An antibody Fv against a bacterial PadR domain

A proline sits just beyond a glycine and two acidic residues in a loop of the target, a bacterial protein containing the N-terminal domain of the transcription regulator PadR. Two strands flank the loop, and helices complete the site.

Target sequence: MIKTNLSYYENWIVQARKGLLELMILNRLNKKGECYGYELVKELIAIPGSGLSEGTVYPLLSRLRVQGLVKTSLKESDEGPARKYYSLTGSGEETLNLMNEYWKTLISAE

Starting antibody sequence: VH: EVQLVESGGGLVQPGGSLRLSCAASGFTFSSYQMHWVRQAPGKGLEWVAGINPKSGYAYYADSVKGRFTISADTSKNTAYLQMNSLRAEDTAVYYCARLSVEDLVSFEYWGQGTLVTVSS VL: DIQMTQSPSSLSASVGDRVTITCRASQDTDEFAAWYQQKPGKAPKLLISWNDKLESGVPSRFSGSGSGTDFTLTISSLQPEDFATYYCQQLFHDTFTFGQGTKVEIK

Folding the sequences together gives this model.
């Protein structure tokens, strides 16, 4: 098929993004601790050249929460409705450490 | 027991004004956000406005911004909705509702509603 | 802002039937859904919070589930008193949004 190499690259980038974005989200939570979800999503969308949207990022956050790697808490705000915050669980920290070690292994093998 | 009693509904001409009250009892008023949710005849529920009584911060649905003002008087355990520049599409039963402190999303207590009719 | 679309808009069912009502958010915001029952001439009553938590005094035949964009309310064995309109609801950022409602008629 004439579109094999472009099709393959486009599919590969979609696959790579799913894993890389989850890793990025977990690392950001690890560095910052608890993050206001609305602002976290806005920051990720604003990454230059990312092409990310709320429709891309929120499903990843939802999957991480359902899998028990992140947790949410609601906090009252003096300036509006409750704010939803994301943070790592203990399982999330352990999983992130394994992910980072695997990534280092793959990169170092070259 | 928690009670919310709305009052102040009635017939008003387009462009007119009306002030609704929600008298609350049976709970520490300042500890809960108070909200207004309306329902046009034969239609579904539409959130209108909410207020955090501790901070006094008020927020609104786009459909009413600039025309409606929610307020609360903690000394009277009462929330208010001042409605200005009324339009026919504002015709509805207006409920006051108390936001849950457990999930901060759902409305666990509602008043009986008060009818506002905007008609020539 | 998000929209909540309920399906079906209305239904008729017999006493004892299993009834399922769905609610779809226009985008995934990783928010929980709440469910309300409203009988004619009455204020809404909260049934379910946190997608699946039954509120106090709500019969166990009611249950909720869902995640992402798709949420469901199930009545496992419909009773005559369950004739009502049902609404789903979420909060996203600073806006509370209700579904358009599902009218359940008992026949």
């Amino acid at each position: 098929m004439i579109k094999t190499n472009l099709s393959y690259y486009e599919n590969w980038i979609v696959q790579a993004r799913k894993g890389l974005l989850e890793l990025m989200i977990l690392n950001r939570l690890n560095k910052k601790g608890e993050c206001y979800g609305y602002e976290l999503v806005k920051e990720l969308i604003a990454i230059p050249g990312s092409g990310l949207s709320e429709g891309t990022v929120y499903p990843l956050l939802s999957r991480l929460r359902v899998q028990g790697l992140v947790k949410t808490s609601l906090k009252e705000s003096d300036e509006g409705p409750a704010r939803k915050y994301y943070s790592l669980t203990g399982s999330g920290e352990e999983t992130l450490n394994l992910m980072n070690e695997y990534w280092k292994t793959l990169i170092s093998a070259e | 027991e928690v009670q919310l009693v709305e009052s102040g509904g009635g017939l008003v001409q387009p462009g007119g004004s009306l002030r609704l009250s929600c008298a609350a009892s049976g709970f520490t008023f300042s500890s809960y956000q108070m909200h207004w949710v309306r329902q046009a005849p034969g239609k579904g529920l539409e959130w209108v406005a909410g207020i955090n009584p501790k901070s006094g911060y008020a927020y609104y649905a786009d459909s009413v911004k600039g025309r409606f003002t929610i307020s609360a008087d903690t000394s009277k355990n009462t929330a208010y909705l001042q409605m200005n520049s009324l339009r026919a599409e504002d015709t509805a039963v207006y409920y006051c509702a108390r936001l849950s402190v457990e999930d901060l999303v759902s409305f666990e207590y509602w008043g009986q509603g008060t009818l506002v009719t905007v008609s020539s | 802002d998000i929209q909540m679309t309920q399906s079906p808009s209305s239904l008729s069912a017999s006493v004892g039937d299993r009834v399922t009502i769905t609610c779809r958010a226009s985008q995934d915001t990783d928010e929980f859904a709440a469910w309300y029952q409203q009988k004619p001439g009455k204020a809404p009553k909260l049934l379910i919070s946190w997608n699946d938590k039954l509120e106090s005094g709500v019969p166990s035949r009611f249950s909720g589930s869902g995640s992402g964009t798709d949420f469901t309310l199930t009545i496992s064995s419909l009773q005559p008193e369950d004739f009502a309109t049902y609404y789903c609801q979420q909060l996203f950022h600073d806006t509370f949004t209700f579904g358009q409602g599902t009218k359940v008629e008992i026949k």

All structures and outcomes here were computed, and none was tested experimentally. Antibody residues are marked HC (heavy chain) or LC (light chain) and numbered sequentially along each chain; unmarked residues belong to the target. Each trial altered the incumbent, the best design so far, and was compared with it.

Trial 1. HC Y57W/LC D30N enlarged a CDR-H2 ring and removed a CDR-L1 charge. The starting antibody had no reliable placement on the target, so neither old residue had known partners. The mutant was predicted to bind less avidly than the incumbent. Its placement was also uncertain, leaving the loss unexplained.

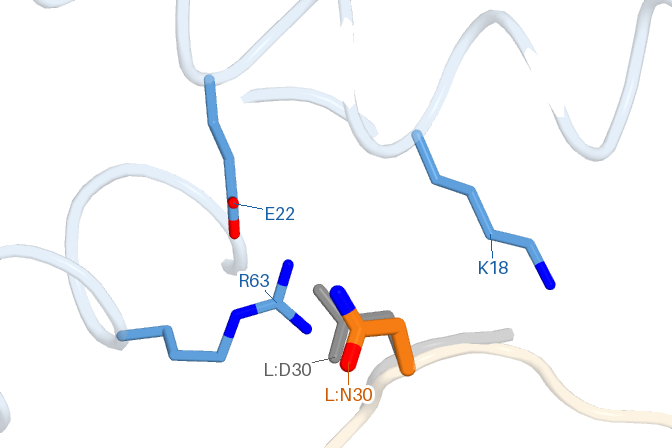
LC D30N near K18, E22 and R63, with the old binder laid onto the new pose, the old side chain gray, the new one orange and target residues blue. These views use one predicted model apiece and draw its polar contacts as dashes; a bond that most other predictions lack is treated as absent in the text.

Trial 2. LC E31A trimmed a CDR-L1 glutamate whose partners were likewise unknown. The binder bearing it was expected to engage the target about as tightly as the incumbent. The alanine grazed K84, apparently too lightly to matter, and was not kept.

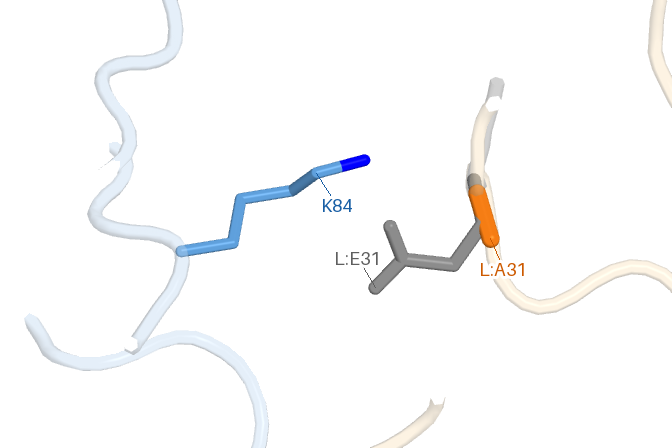
LC E31A beside K84.

Trial 3. HC Y59S removed a CDR-H2 ring that had no assignable contacts. The variant was predicted to bind worse. Its position on the target remained unresolved, so contacts offered no explanation.

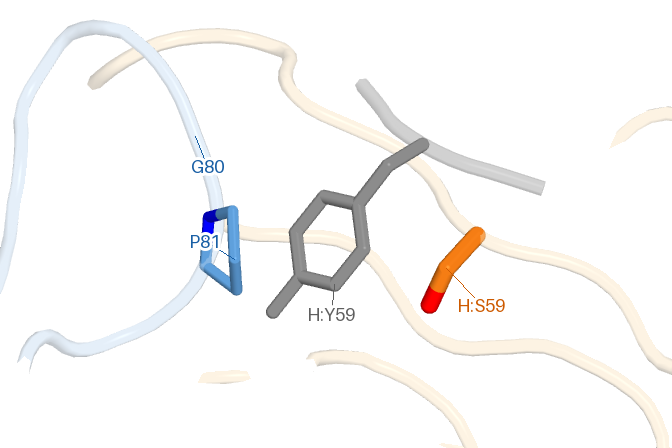
HC Y59S with G80 and P81.

Trial 4. LC Q27Y put an aromatic ring in CDR-L1, replacing a glutamine with no established partner. Here the replacement raised predicted binding greatly, and the variant became the incumbent. The tyrosine lay against helical E54 and G55 and hydrogen-bonded to E54. Glycine leaves a helix surface open, and a broad ring covering it probably helped settle the antibody into a defined pose.

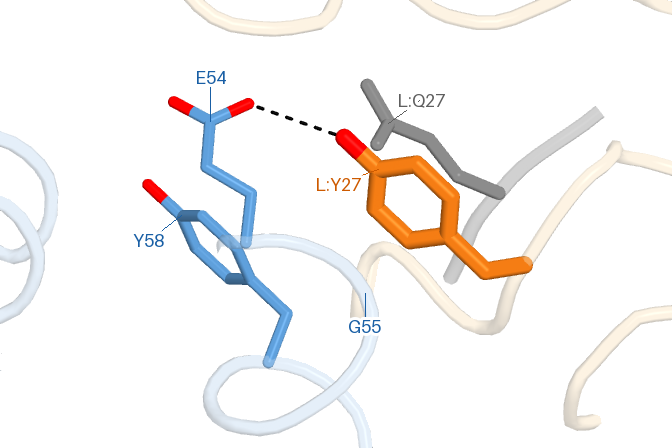
LC Q27Y with E54, G55 and Y58.

Trial 5. LC D28S shortened a CDR-L1 aspartate that rested against P59 and hydrogen-bonded to S62. The mutant was expected to bind far less avidly. Serine kept the S62 bond but lost P59. LC T29 gained contacts with Y58 and K84, while LC D30 lost its bond to Y86 and LC H93 traded E54 for Y36. Aspartate may have held the light-chain loops in a better register.

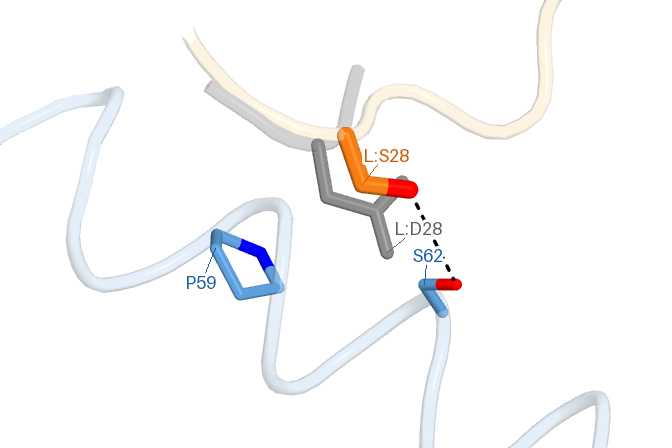
LC D28S with P59 and S62.

Trial 6. HC K54G removed a CDR-H2 lysine that had no lasting contact with the target. The resulting binder was predicted to engage more tightly and became the incumbent. Glycine made no consistent contact either, so contacts did not explain the gain; its backbone freedom may have suited the turn.

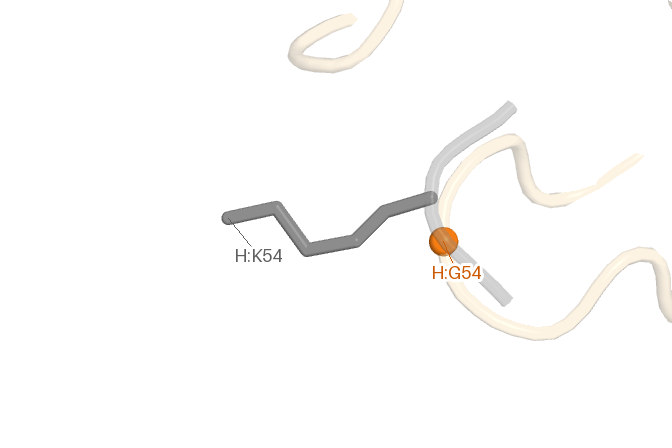
Close-up of HC K54G, with no target residue near enough to draw.

Trial 7. HC S55A removed a CDR-H2 hydroxyl from a serine that lay against D78 and bonded to its backbone. The variant bound worse in the prediction. Alanine lost hold of the target, and the bonds from HC Q33 to the G80 backbone and HC N52 to the S77 backbone also vanished. New packing elsewhere against D78 and P81 did not compensate, suggesting that the serine supported a polar network along the loop.

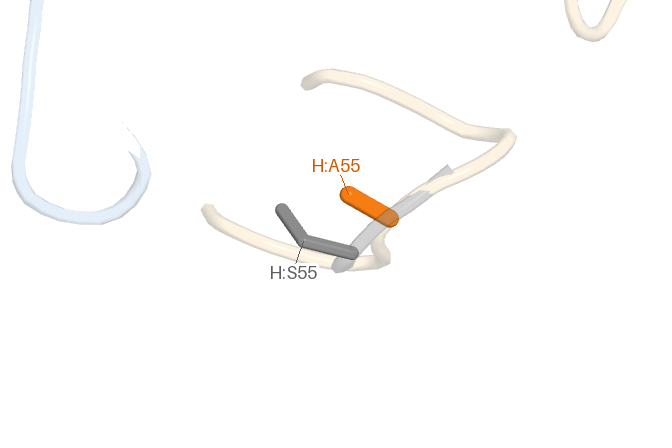
HC S55A, with the old binder laid onto the new pose and no target residue near enough to draw.

Trial 8. LC F32Y/LC H93L altered a CDR-L1 phenylalanine with no persistent contact and a CDR-L3 histidine that touched Y38, E54 and Y58 and hydrogen-bonded to E54. Together they lowered predicted binding. The tyrosine brushed R65, while the leucine kept Y38 and Y58 but lost E54. The trial could not apportion the loss between them.

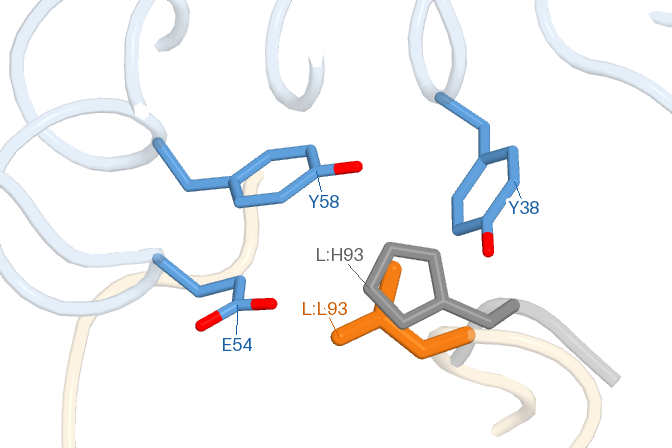
LC H93L with Y38, E54 and Y58.

Trial 9. HC N52R/LC E31Q replaced a CDR-H2 asparagine bonded to the backbones of S77, D78 and G80, and a glutamate that formed a salt bridge with K84. The mutant was predicted to bind far less avidly. No dependable pose remained. Arginine may have been too long for the close backbone bonds, and glutamine could not supply the charge, but neither effect was isolated.

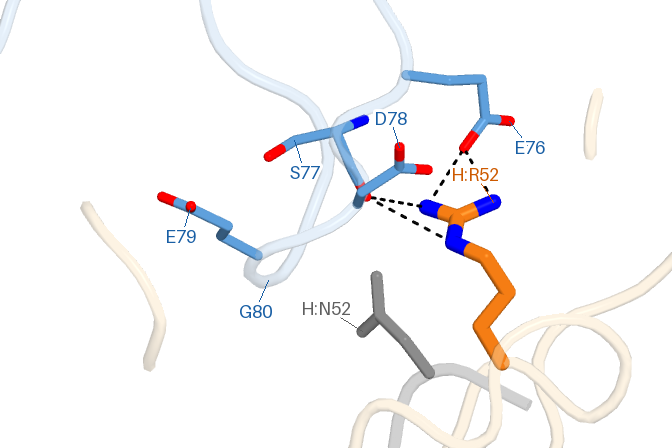
HC N52R with E76, S77, D78, E79 and G80.

Trial 10. HC V105T/LC D94L changed a CDR-H3 valine with no regular partner and a CDR-L3 aspartate lying against P81. The binder bearing both was expected to engage more tightly, and both were carried forward. Threonine just reached L74, and leucine kept the P81 contact. A hydrocarbon plausibly suited the proline ring better than a carboxylate, although the gain belonged to the pair.

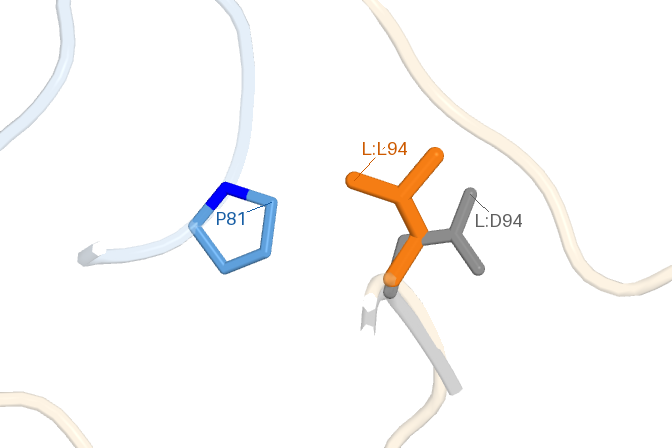
LC D94L beside P81.

Trial 11. LC Y27H substituted a smaller ring for the tyrosine that covered E54 and G55 and bonded to E54. The variant was predicted to bind far worse. Histidine still touched E54 but lost both the bond and G55. Like the original glutamine, it probably covered too little of the helix.

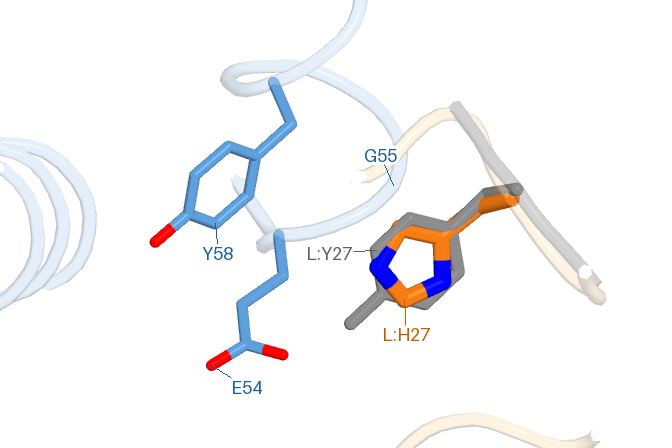
LC Y27H with E54, G55 and Y58.

Trial 12. HC V101S made a CDR-H3 residue polar where valine only skimmed E76. Here predicted binding held about steady, and the incumbent stayed. Serine touched E76 just as faintly, as befitted a peripheral position.

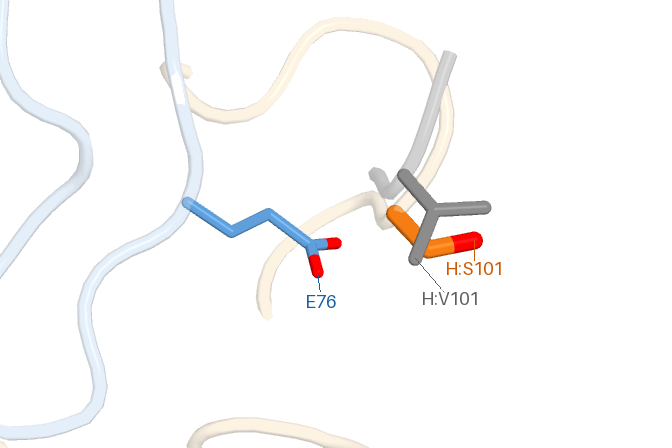
HC V101S beside E76.

Trial 13. LC L91F/LC H93Y enlarged two CDR-L3 residues, which then touched P81 and Y38 respectively. The mutant was expected to bind less avidly. Phenylalanine kept P81; tyrosine touched Y38, E54 and Y58 and bonded to E54. LC L94 gained Y38, while LC Y27 lost its E54 bond. The added contacts did not account for the loss, though two larger rings may have crowded the loop.

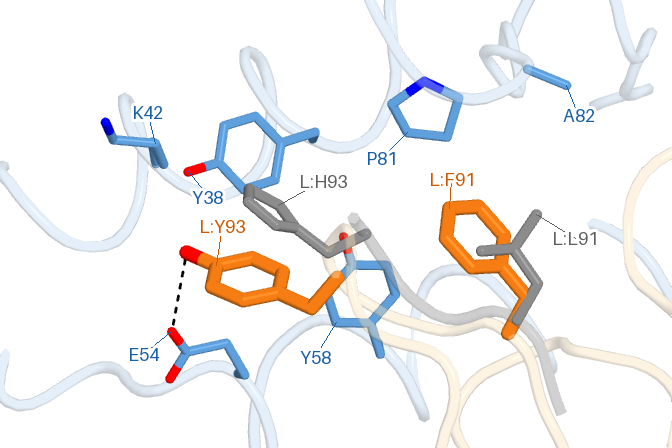
LC L91F/LC H93Y with Y38, K42, E54, Y58, P81 and A82.

Trial 14. HC D103N neutralized a CDR-H3 aspartate in glancing contact with L74. This binder was predicted to engage about as tightly as the incumbent and was not kept. Asparagine made the same slight contact, so the charge seemed to matter little.

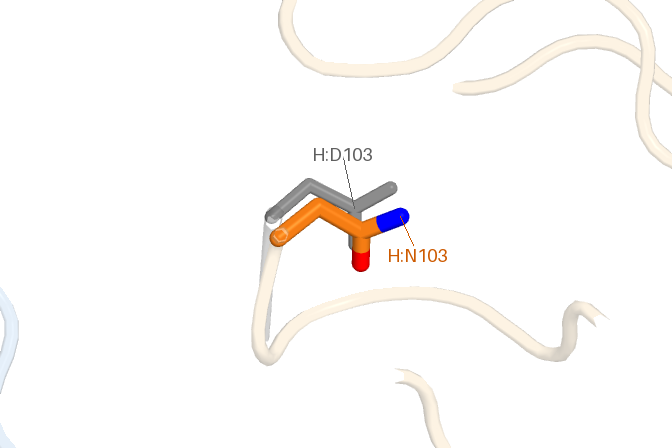
Close-up of HC D103N, with no target residue near enough to draw.

Trial 15. LC H93L, made alone, replaced the histidine resting against Y38. The variant was predicted to bind better and became the incumbent. Leucine reached Y38, E54 and Y58, and LC L94 gained Y38. Nonpolar packing against the two tyrosines apparently outweighed the loss of the bond from LC Y27 to E54. This cast suspicion on LC F32Y in trial 8, although HC V105T/LC D94L had since changed the background.

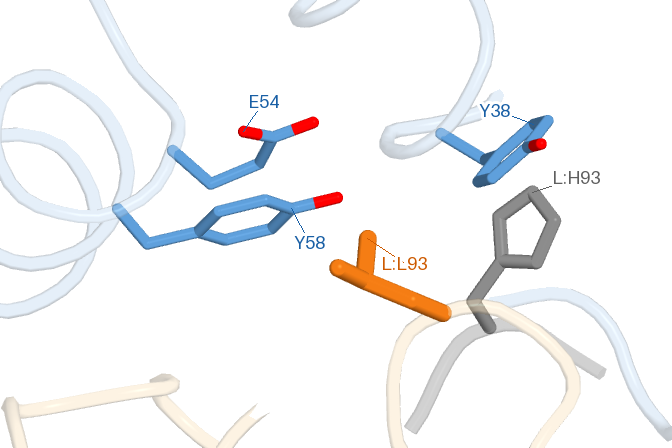
LC H93L with Y38, E54 and Y58.

Trial 16. HC Y59N put a small amide in place of the CDR-H2 ring that lay over G80 and P81. Here the replacement lowered computed binding sharply. The antibody no longer found a trustworthy pose. Like serine in trial 3, asparagine probably lacked the broad face needed to cover this glycine–proline surface.

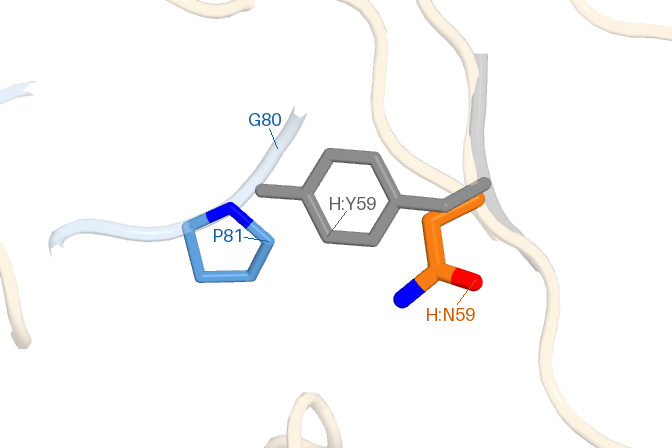
HC Y59N with G80 and P81.

Trial 17. HC Y59W offered a larger ring in place of the same tyrosine over G80 and P81. The mutant was expected to bind much as the incumbent did, and tyrosine stayed. Tryptophan kept both contacts, suggesting that an aromatic face mattered more than its exact size or hydroxyl.

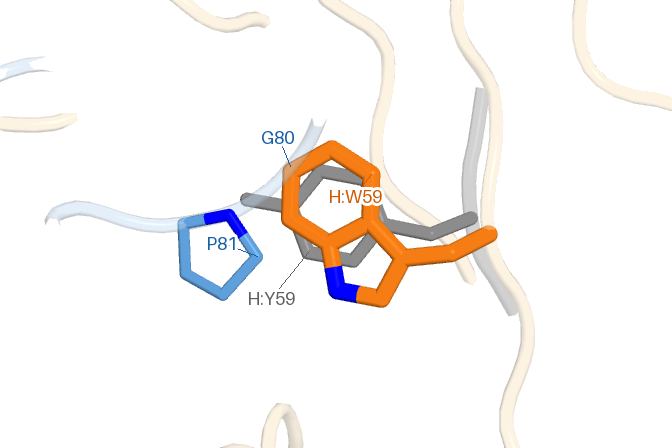
HC Y59W with G80 and P81.

The best design overall came from trial 15 and carried HC K54G/HC V105T/LC Q27Y/LC H93L/LC D94L. It had a confidently modelled interface and was predicted to bind far better than the starting antibody.

Final antibody sequence: VH: EVQLVESGGGLVQPGGSLRLSCAASGFTFSSYQMHWVRQAPGKGLEWVAGINPGSGYAYYADSVKGRFTISADTSKNTAYLQMNSLRAEDTAVYYCARLSVEDLTSFEYWGQGTLVTVSS VL: DIQMTQSPSSLSASVGDRVTITCRASYDTDEFAAWYQQKPGKAPKLLISWNDKLESGVPSRFSGSGSGTDFTLTISSLQPEDFATYYCQQLFLLTFTFGQGTKVEIK

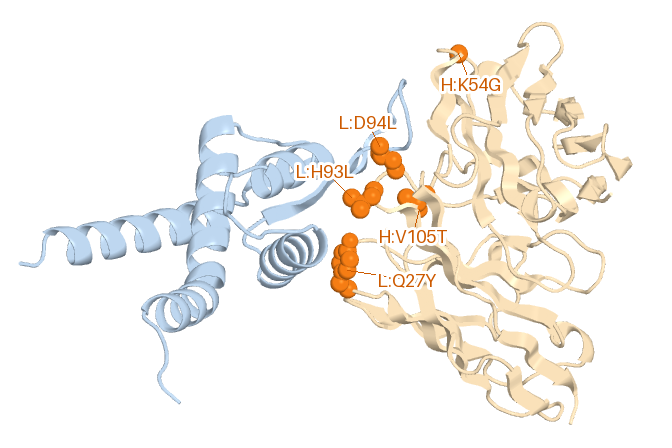
The final complex, with the target pale blue, the binder pale orange and side chains that differ from the start as orange spheres.

Along the target's loop, the predictions favored compact polar groups for the exposed backbone (HC Q33, HC N52 and HC S55) and an aromatic ring at HC 59 over G80 and P81. HC Y57 lay against E79 and G80, LC L91 and LC L94 met P81, and HC L104, never varied, spanned L74 to E76 and A82.

On the helices, they favored tyrosine at LC 27 over E54 and G55, aspartate at LC 28 against P59 and S62, and leucine at LC 93 against Y38 and Y58, beside LC F92. Acidic LC D30 paired with R65 and K84, and LC E31 with K84, though neither was tested alone in the settled pose. HC 101 and HC 103 tolerated modest changes. The predictions argued against smaller side chains at HC 59, LC 27 and LC 28, against losing the HC S55 hydroxyl and, less certainly, against arginine at HC 52 or paired aromatic replacements at LC 91 and LC 93.